# Point mutations in a minibinder against a Sel1 repeat protein

The target is a Sel1 repeat family protein from Eubacteriales.

Target sequence: MEITLDSRFVQYLELRNRALKKREPTALYQLAQVYSHMNGKEAKRKAYELYKISAAFGYAEAQFMMGVCCENGTGIRRSEQMAIMWYLRAEISAASDIADHSEFVEKTEQERLRLYREDPYFAAEMDDAAYAQLDLQEDAAIDEIAFAAEAGDPAAQDCLGHSYALGCNGLEEDHKAAEYWHRKSAQQGWLAGMHHLAQFYKRAERYREAAEWYRKFAELRIKQRKTELGW

Starting minibinder: MSSSRRKLTPEELETLRAFFDRYKRNGRSASREEAERFLSFLQRNGLSFSDILDYAMSEGDEDALEFIEDAYEVLNS

Modelled complex:
């Protein structure tokens, strides 16, 4: 008895093997997309679980889909706050990659900012203000920045870390010094310092440390916004 | 380029549902005899595993999906 060769079905089985047995992040994402287009609540739940595994490996496209699932309540209870956290993680994961991710980062940022505009108690401007603080200290003399950093100013500590990371403001690039000063800033709860420390770890391929600091960054930012709005 | 999926007739759907129902009743396991009967059904009707895959995906029928995966594995064991 001869089985008819069917490349679509065989390709599906190969995808399933790569996702479920080999746990490849791209295959997990692609299999999740197959389930996400099926009708039915259970198929959507399976899609969510597959996206979650792929996202845990740092796959930015899966992290984006976790945001979508949380926003729409697909496979999980709806939560705009969790959606924002997942979109931020996706943006951060993709933003240090090569330019072929630039369209993805722009799209993901637009989805996150849309959620802020649709929720009057979440300030999209809070995200922008956190990133805008990255530029506040570029004009200060490096001696003044270093003095303030030694005195414990978390904004100065972050700026000093940034200057060492890029080799600017009269400093030579020094990744050990960059990590030291960003960590000092981050440990004080300075939002930009947490973000920059996470970026440092991601660029160094220290993904677990990066993920932990990205989560701390997102959690604190949302917590601070809720406190400001009386949530 | 991609044509629309093959549409299953009411008779084909009735036969398929009988396969899925037996699969569920038999502890979600396809015997070799049942897998061979399914293959014969596909061949008689000019259907492929991809046609049933397309059906399962469009209907959200996870039982159908599980069955064709198991039947294919049994036929290739």
């Amino acid at each position: 008895m001869e089985i008819t060769l069917d490349s679509r079905f065989v390709q599906y089985l190969e995808l399933r093997n790569r996702a479920l047995k080999k746990r490849e992040p791209t295959a997990l994402y692609q299999l999740a997309q197959v389930y996400s287009h099926m009708n039915g609540k259970e198929a959507k739940r399976k899609a969510y679980e597959l996206y979650k595994i792929s996202a845990a490996f740092g796959y930015a496209e899966a992290q984006f889909m976790m945001g979508v699932c949380c926003e729409n309540g697909t496979g999980i209870r709806r939560s705009e706050q969790m959606a924002i956290m997942w979109y931020l993680r996706a943006e951060i994961s993709a933003a240090s990659d090569i330019a072929d991710h630039s369209e993805f980062v722009e799209k993901t940022e637009q989805e996150r900012l849309r959620l802020y505009r649709e929720d009057p108690y979440f300030a999209a401007e809070m995200d922008d203000a956190a990133y805008a603080q990255l530029d506040l200290q570029e004009d200060a003399a490096i001696d003044e920045i270093a003095f303030a950093a030694e005195a414990g100013d978390p904004a100065a500590q972050d700026c000093l870390g940034h200057s060492y990371a890029l080799g600017c403001n009269g400093l030579e690039e020094d990744h050990k010094a960059a990590e030291y000063w960003h960590r000092k800033s981050a440990q004080q709860g300075w939002l930009a310092g947490m973000h920059h420390l996470a970026q440092f770890y991601k660029r160094a391929e220290r993904y677990r440390e990066a993920a932990e600091w990205y989560r701390k960054f997102a959690e604190l930012r949302i917590k601070q916004r809720k406190t400001e709005l009386g949530w | 380029m991609s044509s629309s999926r093959r549409k299953l007739t009411p008779e084909e759907l009735e036969t398929l549902r009988a396969f899925f129902d037996r699969y569920k009743r038999n502890g979600r396991s396809a015997s070799r005899e049942e897998a061979e009967r399914f293959l014969s059904f596909l061949q008689r009707n000019g259907l492929s595993f991809s046609d049933i895959l397309d059906y399962a995906m469009s209907e959200g029928d996870e039982d159908a999906l599980e069955f064709i995966e198991d039947a294919y594995e049994v036929l290739n064991s």

All structures and binding outcomes here are computed predictions, not measurements.

## Round 1: Q43N

Q43, on the binder's second helix, only grazes the target's E2. Asparagine keeps its amide but shortens the side chain by a carbon.

With Q43N, predicted affinity for the target holds about steady. N43 brushes the target's M1, E2 and T4 without settling against any of them. Trading one loose polar contact for another probably matters little, and the starting design stays.

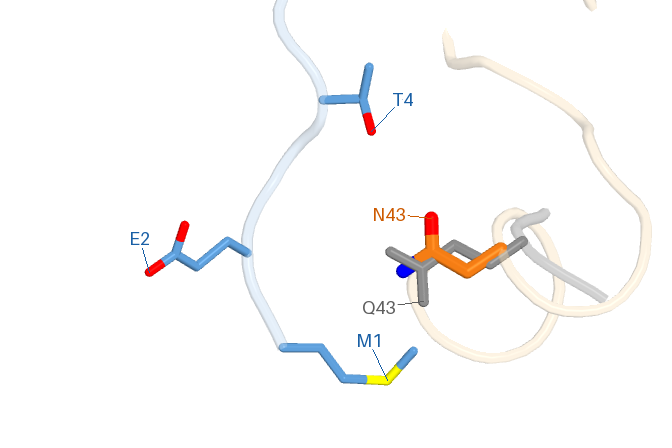
Q43N beside the target's M1, E2 and T4, with the old side chain in gray, the new one in orange and target residues in blue. In every panel, a dashed line is a polar contact in that particular model; some don't hold up in repeat predictions, and the text doesn't count them.

## Round 2: S50E

S50, on the binder's third helix, hydrogen bonds to the target's D6 and to the backbone of F9, and rests against R8. Glutamate is longer and negatively charged.

Binding-wise, the S50E variant is predicted to be impaired. It has no reliable pose, so its contacts can't be read. The site likely suits a small hydroxyl, whereas glutamate could crowd it and repel D6. Serine stays.

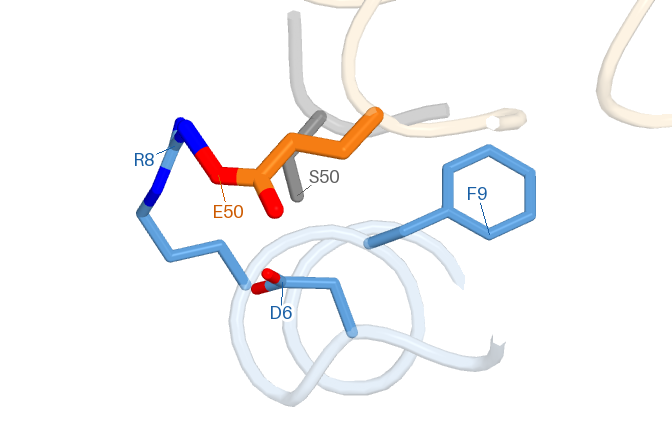
S50E with the target's D6, R8 and F9.

## Round 3: F49W

The binder's F49, also on the third helix, packs against the target's F9. Tryptophan offers a larger aromatic surface.

F49W is expected to leave affinity roughly intact. W49 still lies against F9, while the binder's L39 loses touch with the target's M1. The bigger ring finds no new partner, which may be why it adds nothing. The mutation is set aside.

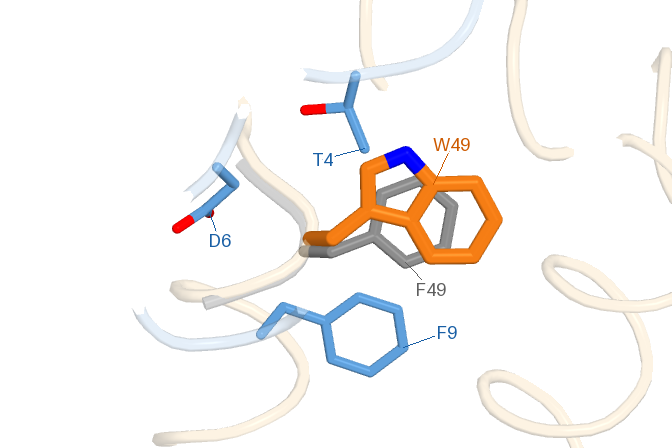
F49W with the target's T4, D6 and F9.

## Round 4: I68L

I68 meets the target's F9 from the binder's fourth helix. Leucine is the same size, but branches one carbon farther from the backbone.

Predicted affinity improves greatly with I68L, and this becomes the best design so far. L68 still packs on F9, and the contact changes come elsewhere. The backbones of binder residues E59 and G60 now hydrogen bond to the target's N39. Meanwhile, the binder's S48 lets go of the target's D6, and its E62 leaves the target's E42 and K46.

Leucine generally suits helices better than isoleucine and may let the binder settle more comfortably, though the local contacts alone don't explain so large a gain.

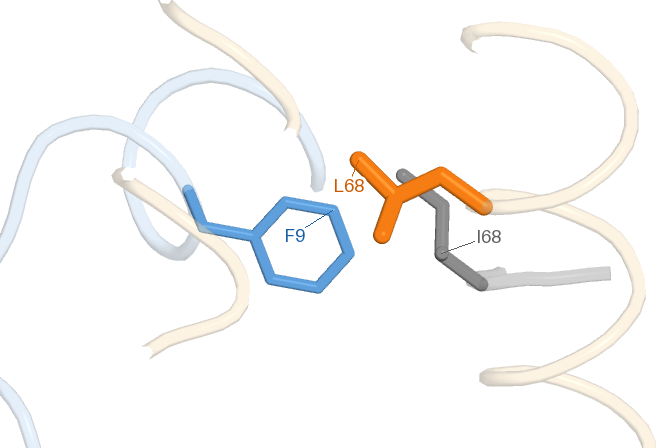
I68L with the target's F9.

## Round 5: L65K

L65, on the binder's fourth helix, nestles against the target's Y12, Y35 and M38. Lysine has a flexible hydrocarbon stem ending in a positive charge.

The L65K variant is predicted to bind far worse. K65 reaches Y12 and M38 but not Y35. The hydrogen bonds to the target's N39 disappear too, although new ones form with D6. A charge is probably costly among these aromatic and greasy side chains. Leucine stays.

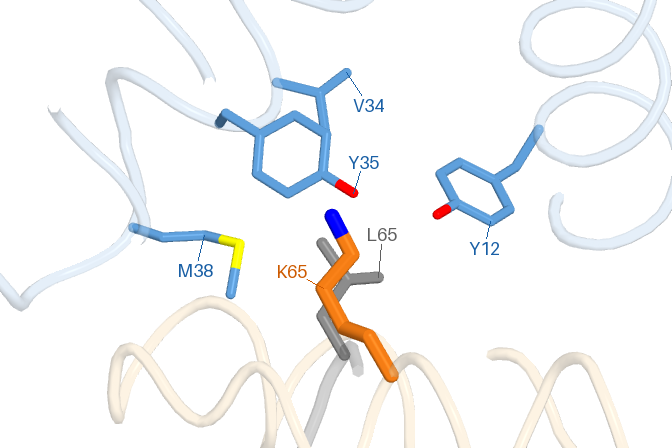
L65K with the target's Y12, V34, Y35 and M38.

## Round 6: E69D

One helical turn along, the binder's E69 forms a salt bridge with the target's R16 and hydrogen bonds to Y12 and Y35. Aspartate carries the same charge with less reach.

E69D is expected to make little difference to affinity. D69 keeps the bonds to R16 and Y12, while the binder's E66 takes over at Y35. Either acid seems able to serve here, and the design keeps E69.

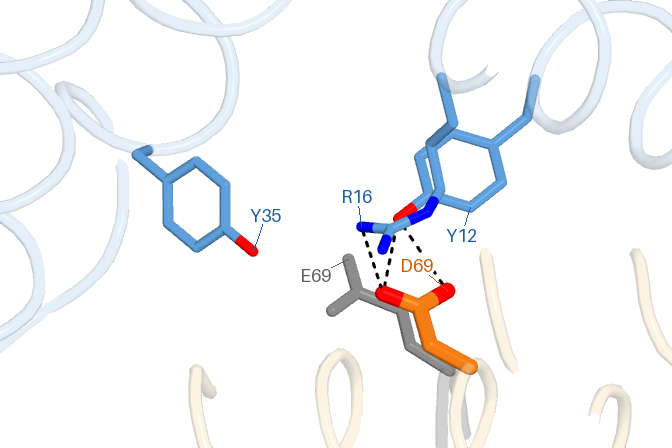
E69D with the target's Y12, R16 and Y35.

## Round 7: S50P

In the best design so far, the binder's S50 leans on the target's R8 and hydrogen bonds to the backbone of F9. Proline replaces its side chain with a rigid ring.

Predicted affinity drops sharply with S50P, and no dependable pose emerges. Proline has neither a hydroxyl nor a backbone NH to donate. Taken with S50E, this suggests that the position needs serine's compact hydrogen bonding, so S50 stays.

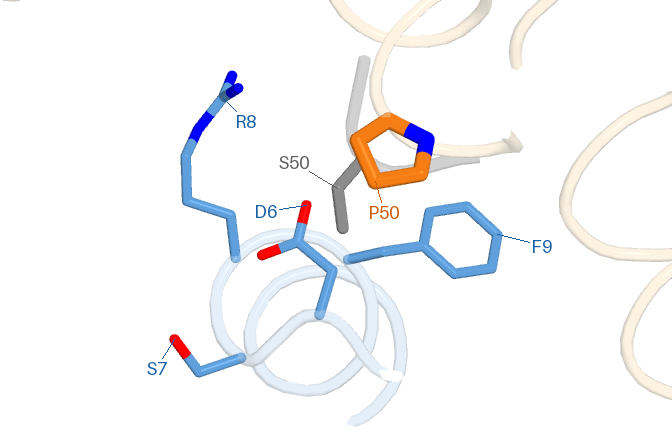
S50P with the target's D6, S7, R8 and F9.

## Round 8: N76M

N76, near the end of the binder's fourth helix, has no lasting contact with the target. Methionine makes the position longer and more hydrophobic.

The N76M variant comes out worse in predicted binding and is dropped. M76 just skims the target's I3, and the binder's E62 regains its salt bridge with the target's K46. Neither change explains the decline.

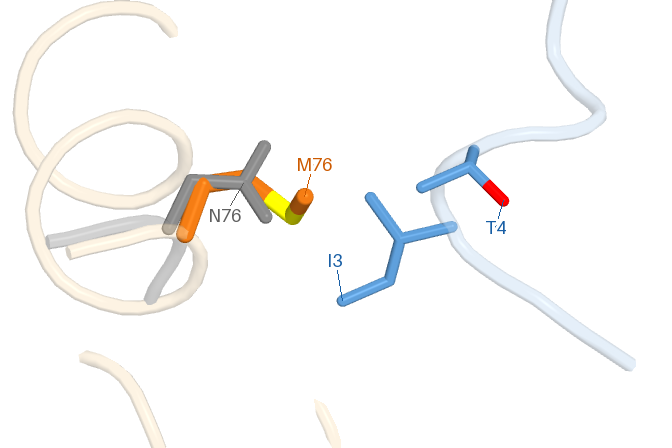
N76M with the target's I3 and T4, the old binder overlaid on the new pose.

## Round 9: E62D

The binder's E62, early in the fourth helix, lies against the target's M38, G40 and A43 and hydrogen bonds to the backbone of A43. Aspartate pulls the charge closer to the helix.

E62D is expected to lower affinity considerably. D62 forms a salt bridge with the target's K46, but it gives up the old contacts and sits near the negatively charged E42. Lost packing and repulsion plausibly outweigh the new ion pair. The mutation is not kept.

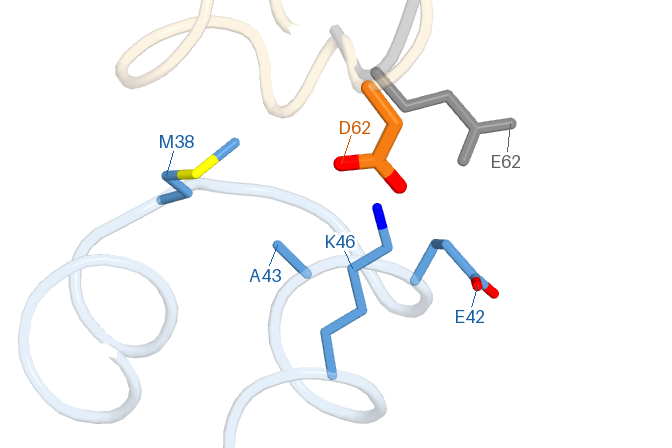
E62D with the target's M38, E42, A43 and K46, the old binder overlaid on the new pose.

## Round 10: M57P

M57, late in the binder's third helix, packs against the target's Y12 and V34. Proline is shorter and constrains the backbone.

With M57P, predicted affinity falls steeply. P57 touches only the target's M38, and the binder's E59 and E62 lose their hydrogen bonds to N39 and A43, respectively. Proline probably both empties a hydrophobic spot and distorts the helix. Methionine stays.

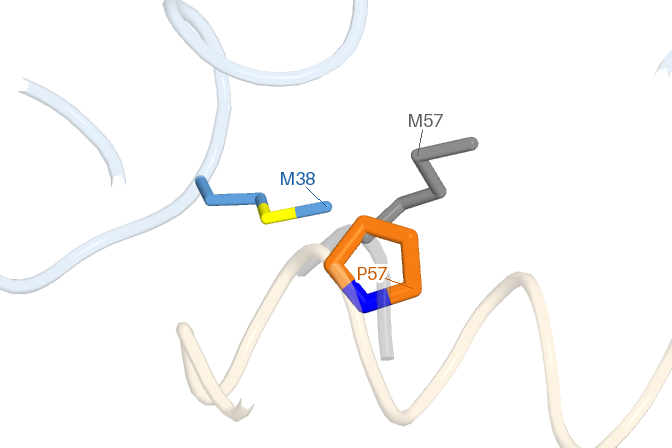
M57P with the target's M38, the old binder overlaid on the new pose.

## Round 11: L53H

From the middle of the third helix, the binder's L53 contacts both F9 and Y12 on the target. Histidine substitutes a flat, polar ring.

The L53H variant is predicted to bind much more weakly, and the model cannot place it with confidence. Histidine's shape or polarity may be a poor match for these two aromatics. L53 remains.

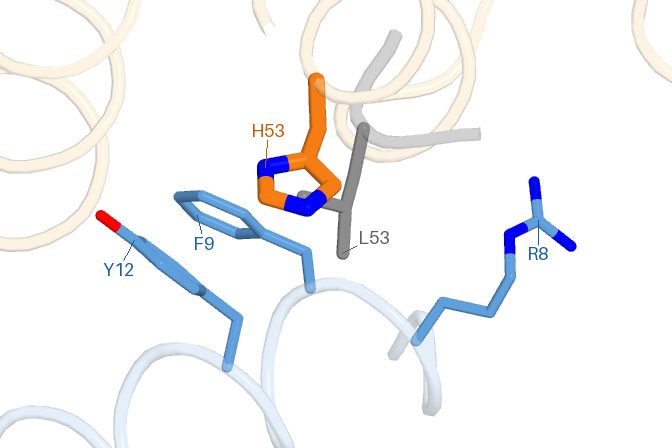
L53H with the target's R8, F9 and Y12.

## Round 12: L53I

The same binder leucine, set against the target's F9 and Y12, now becomes isoleucine. Size and hydrophobicity are preserved, but the branch moves.

L53I is expected to reduce affinity severely, again without a trustworthy pose. Polarity can't account for this result, so the two substitutions together suggest that leucine's particular shape matters. It is retained.

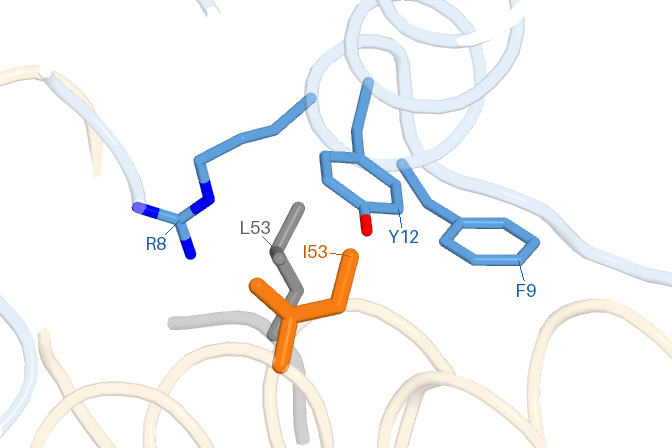
L53I with the target's R8, F9 and Y12.

## Round 13: L65H

This round puts histidine in place of the binder's L65, which packs among the target's Y12, Y35 and M38.

Predicted affinity is about the same with L65H. H65 packs against Y35 and M38 and hydrogen bonds to Y12, while the binder's L53 and M57 lose some aromatic packing. Unlike lysine, histidine is mostly uncharged and keeps the Y35 contact, which may be why it is tolerated. With no clear gain, L65 stays.

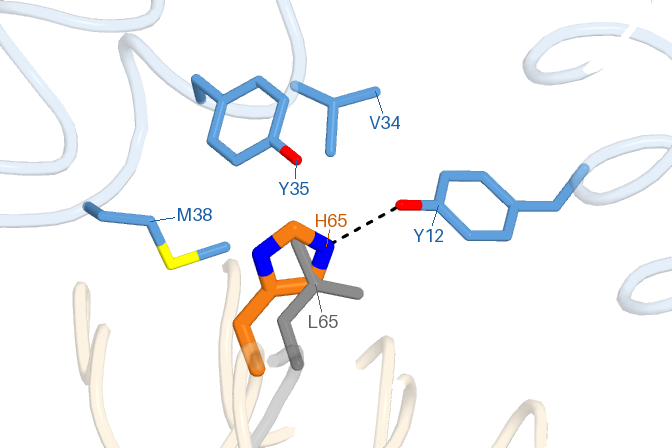
L65H with the target's Y12, V34, Y35 and M38.

## Round 14: E62L

The binder's E62 rests on the target's M38, G40 and A43, with a hydrogen bond to the A43 backbone. Leucine removes the charge and offers a branched, nonpolar surface.

The E62L variant shows improved predicted binding and joins I68L in the best design so far. L62 packs against the target's Y35, E42 and A43. It can presumably lie beside E42 without the repulsion an acid would feel. Together with E62D, this suggests that packing is worth more here than a salt bridge to K46.

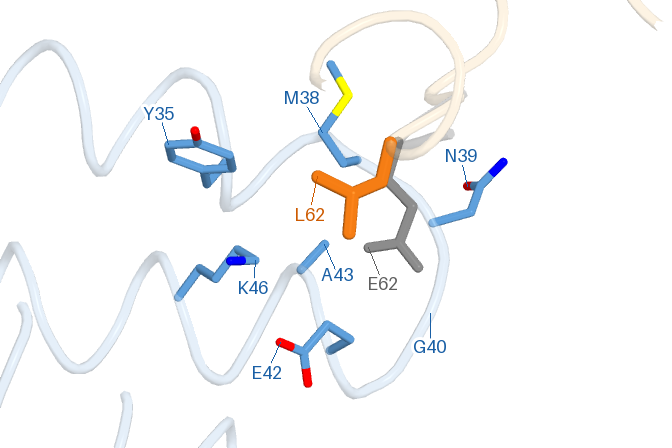
E62L with the target's Y35, M38, N39, G40, E42, A43 and K46.

## Round 15: S40M

S40, on the binder's second helix, makes only glancing contact with the target's M1. Methionine extends its reach.

S40M is expected to leave affinity essentially unchanged. M40 does pack against M1, but a contact with the probably mobile tip of the chain may be worth little. The mutation is not carried forward.

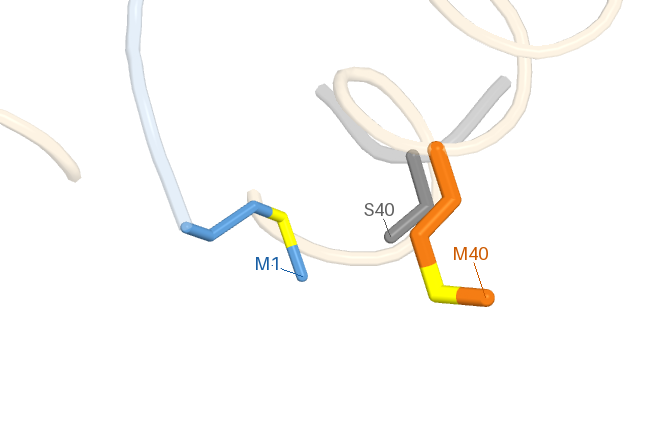
S40M with the target's M1.

## The final design

The best design overall carries I68L and E62L. It is predicted to bind far better than the starting design, with a confidently modelled interface.

Final sequence: MSSSRRKLTPEELETLRAFFDRYKRNGRSASREEAERFLSFLQRNGLSFSDILDYAMSEGDLDALEFLEDAYEVLNS

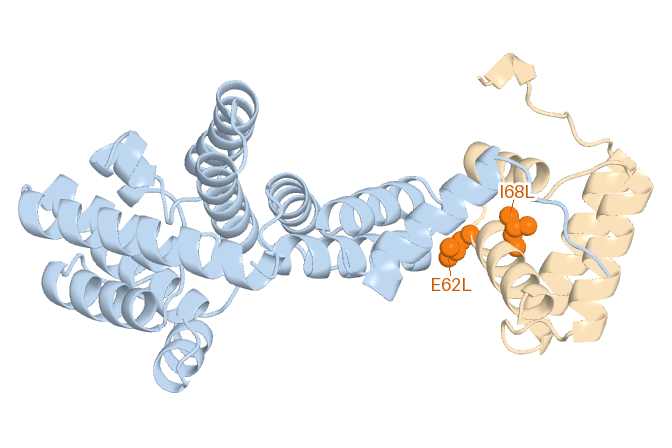
The whole final complex, with the target in pale blue, the binder in pale orange and the side chains that differ from the start as orange spheres.

## What this target wants from a binder

The predictions favor well-fitted hydrophobic side chains around the target's F9 and Y12. On the binder, that means leucine at 53 and 68, methionine at 57 and an aromatic at 49, with the untested Y72 also covering F9. Position 65 accepts leucine or histidine, and leucine does best of those tried at 62, beside the target's Y35, E42 and A43.

Around that core, the favored polar contacts are a serine at binder position 50 for the target's D6 and F9 backbone, and either acid at 69 for R16. The best design also pairs D54 and E66 with the target's R8 and K46, and bonds the backbone of 59 and 60 to N39, though these positions were never mutated.

The predictions argue against proline at 50 or 57, glutamate at 50, isoleucine or histidine at 53, aspartate at 62 and lysine at 65. Changes at 40, 43 and 76, facing the target's N-terminal loop, bring no predicted benefit. At the core, even the position of a side chain's branch can make a large difference to predicted affinity.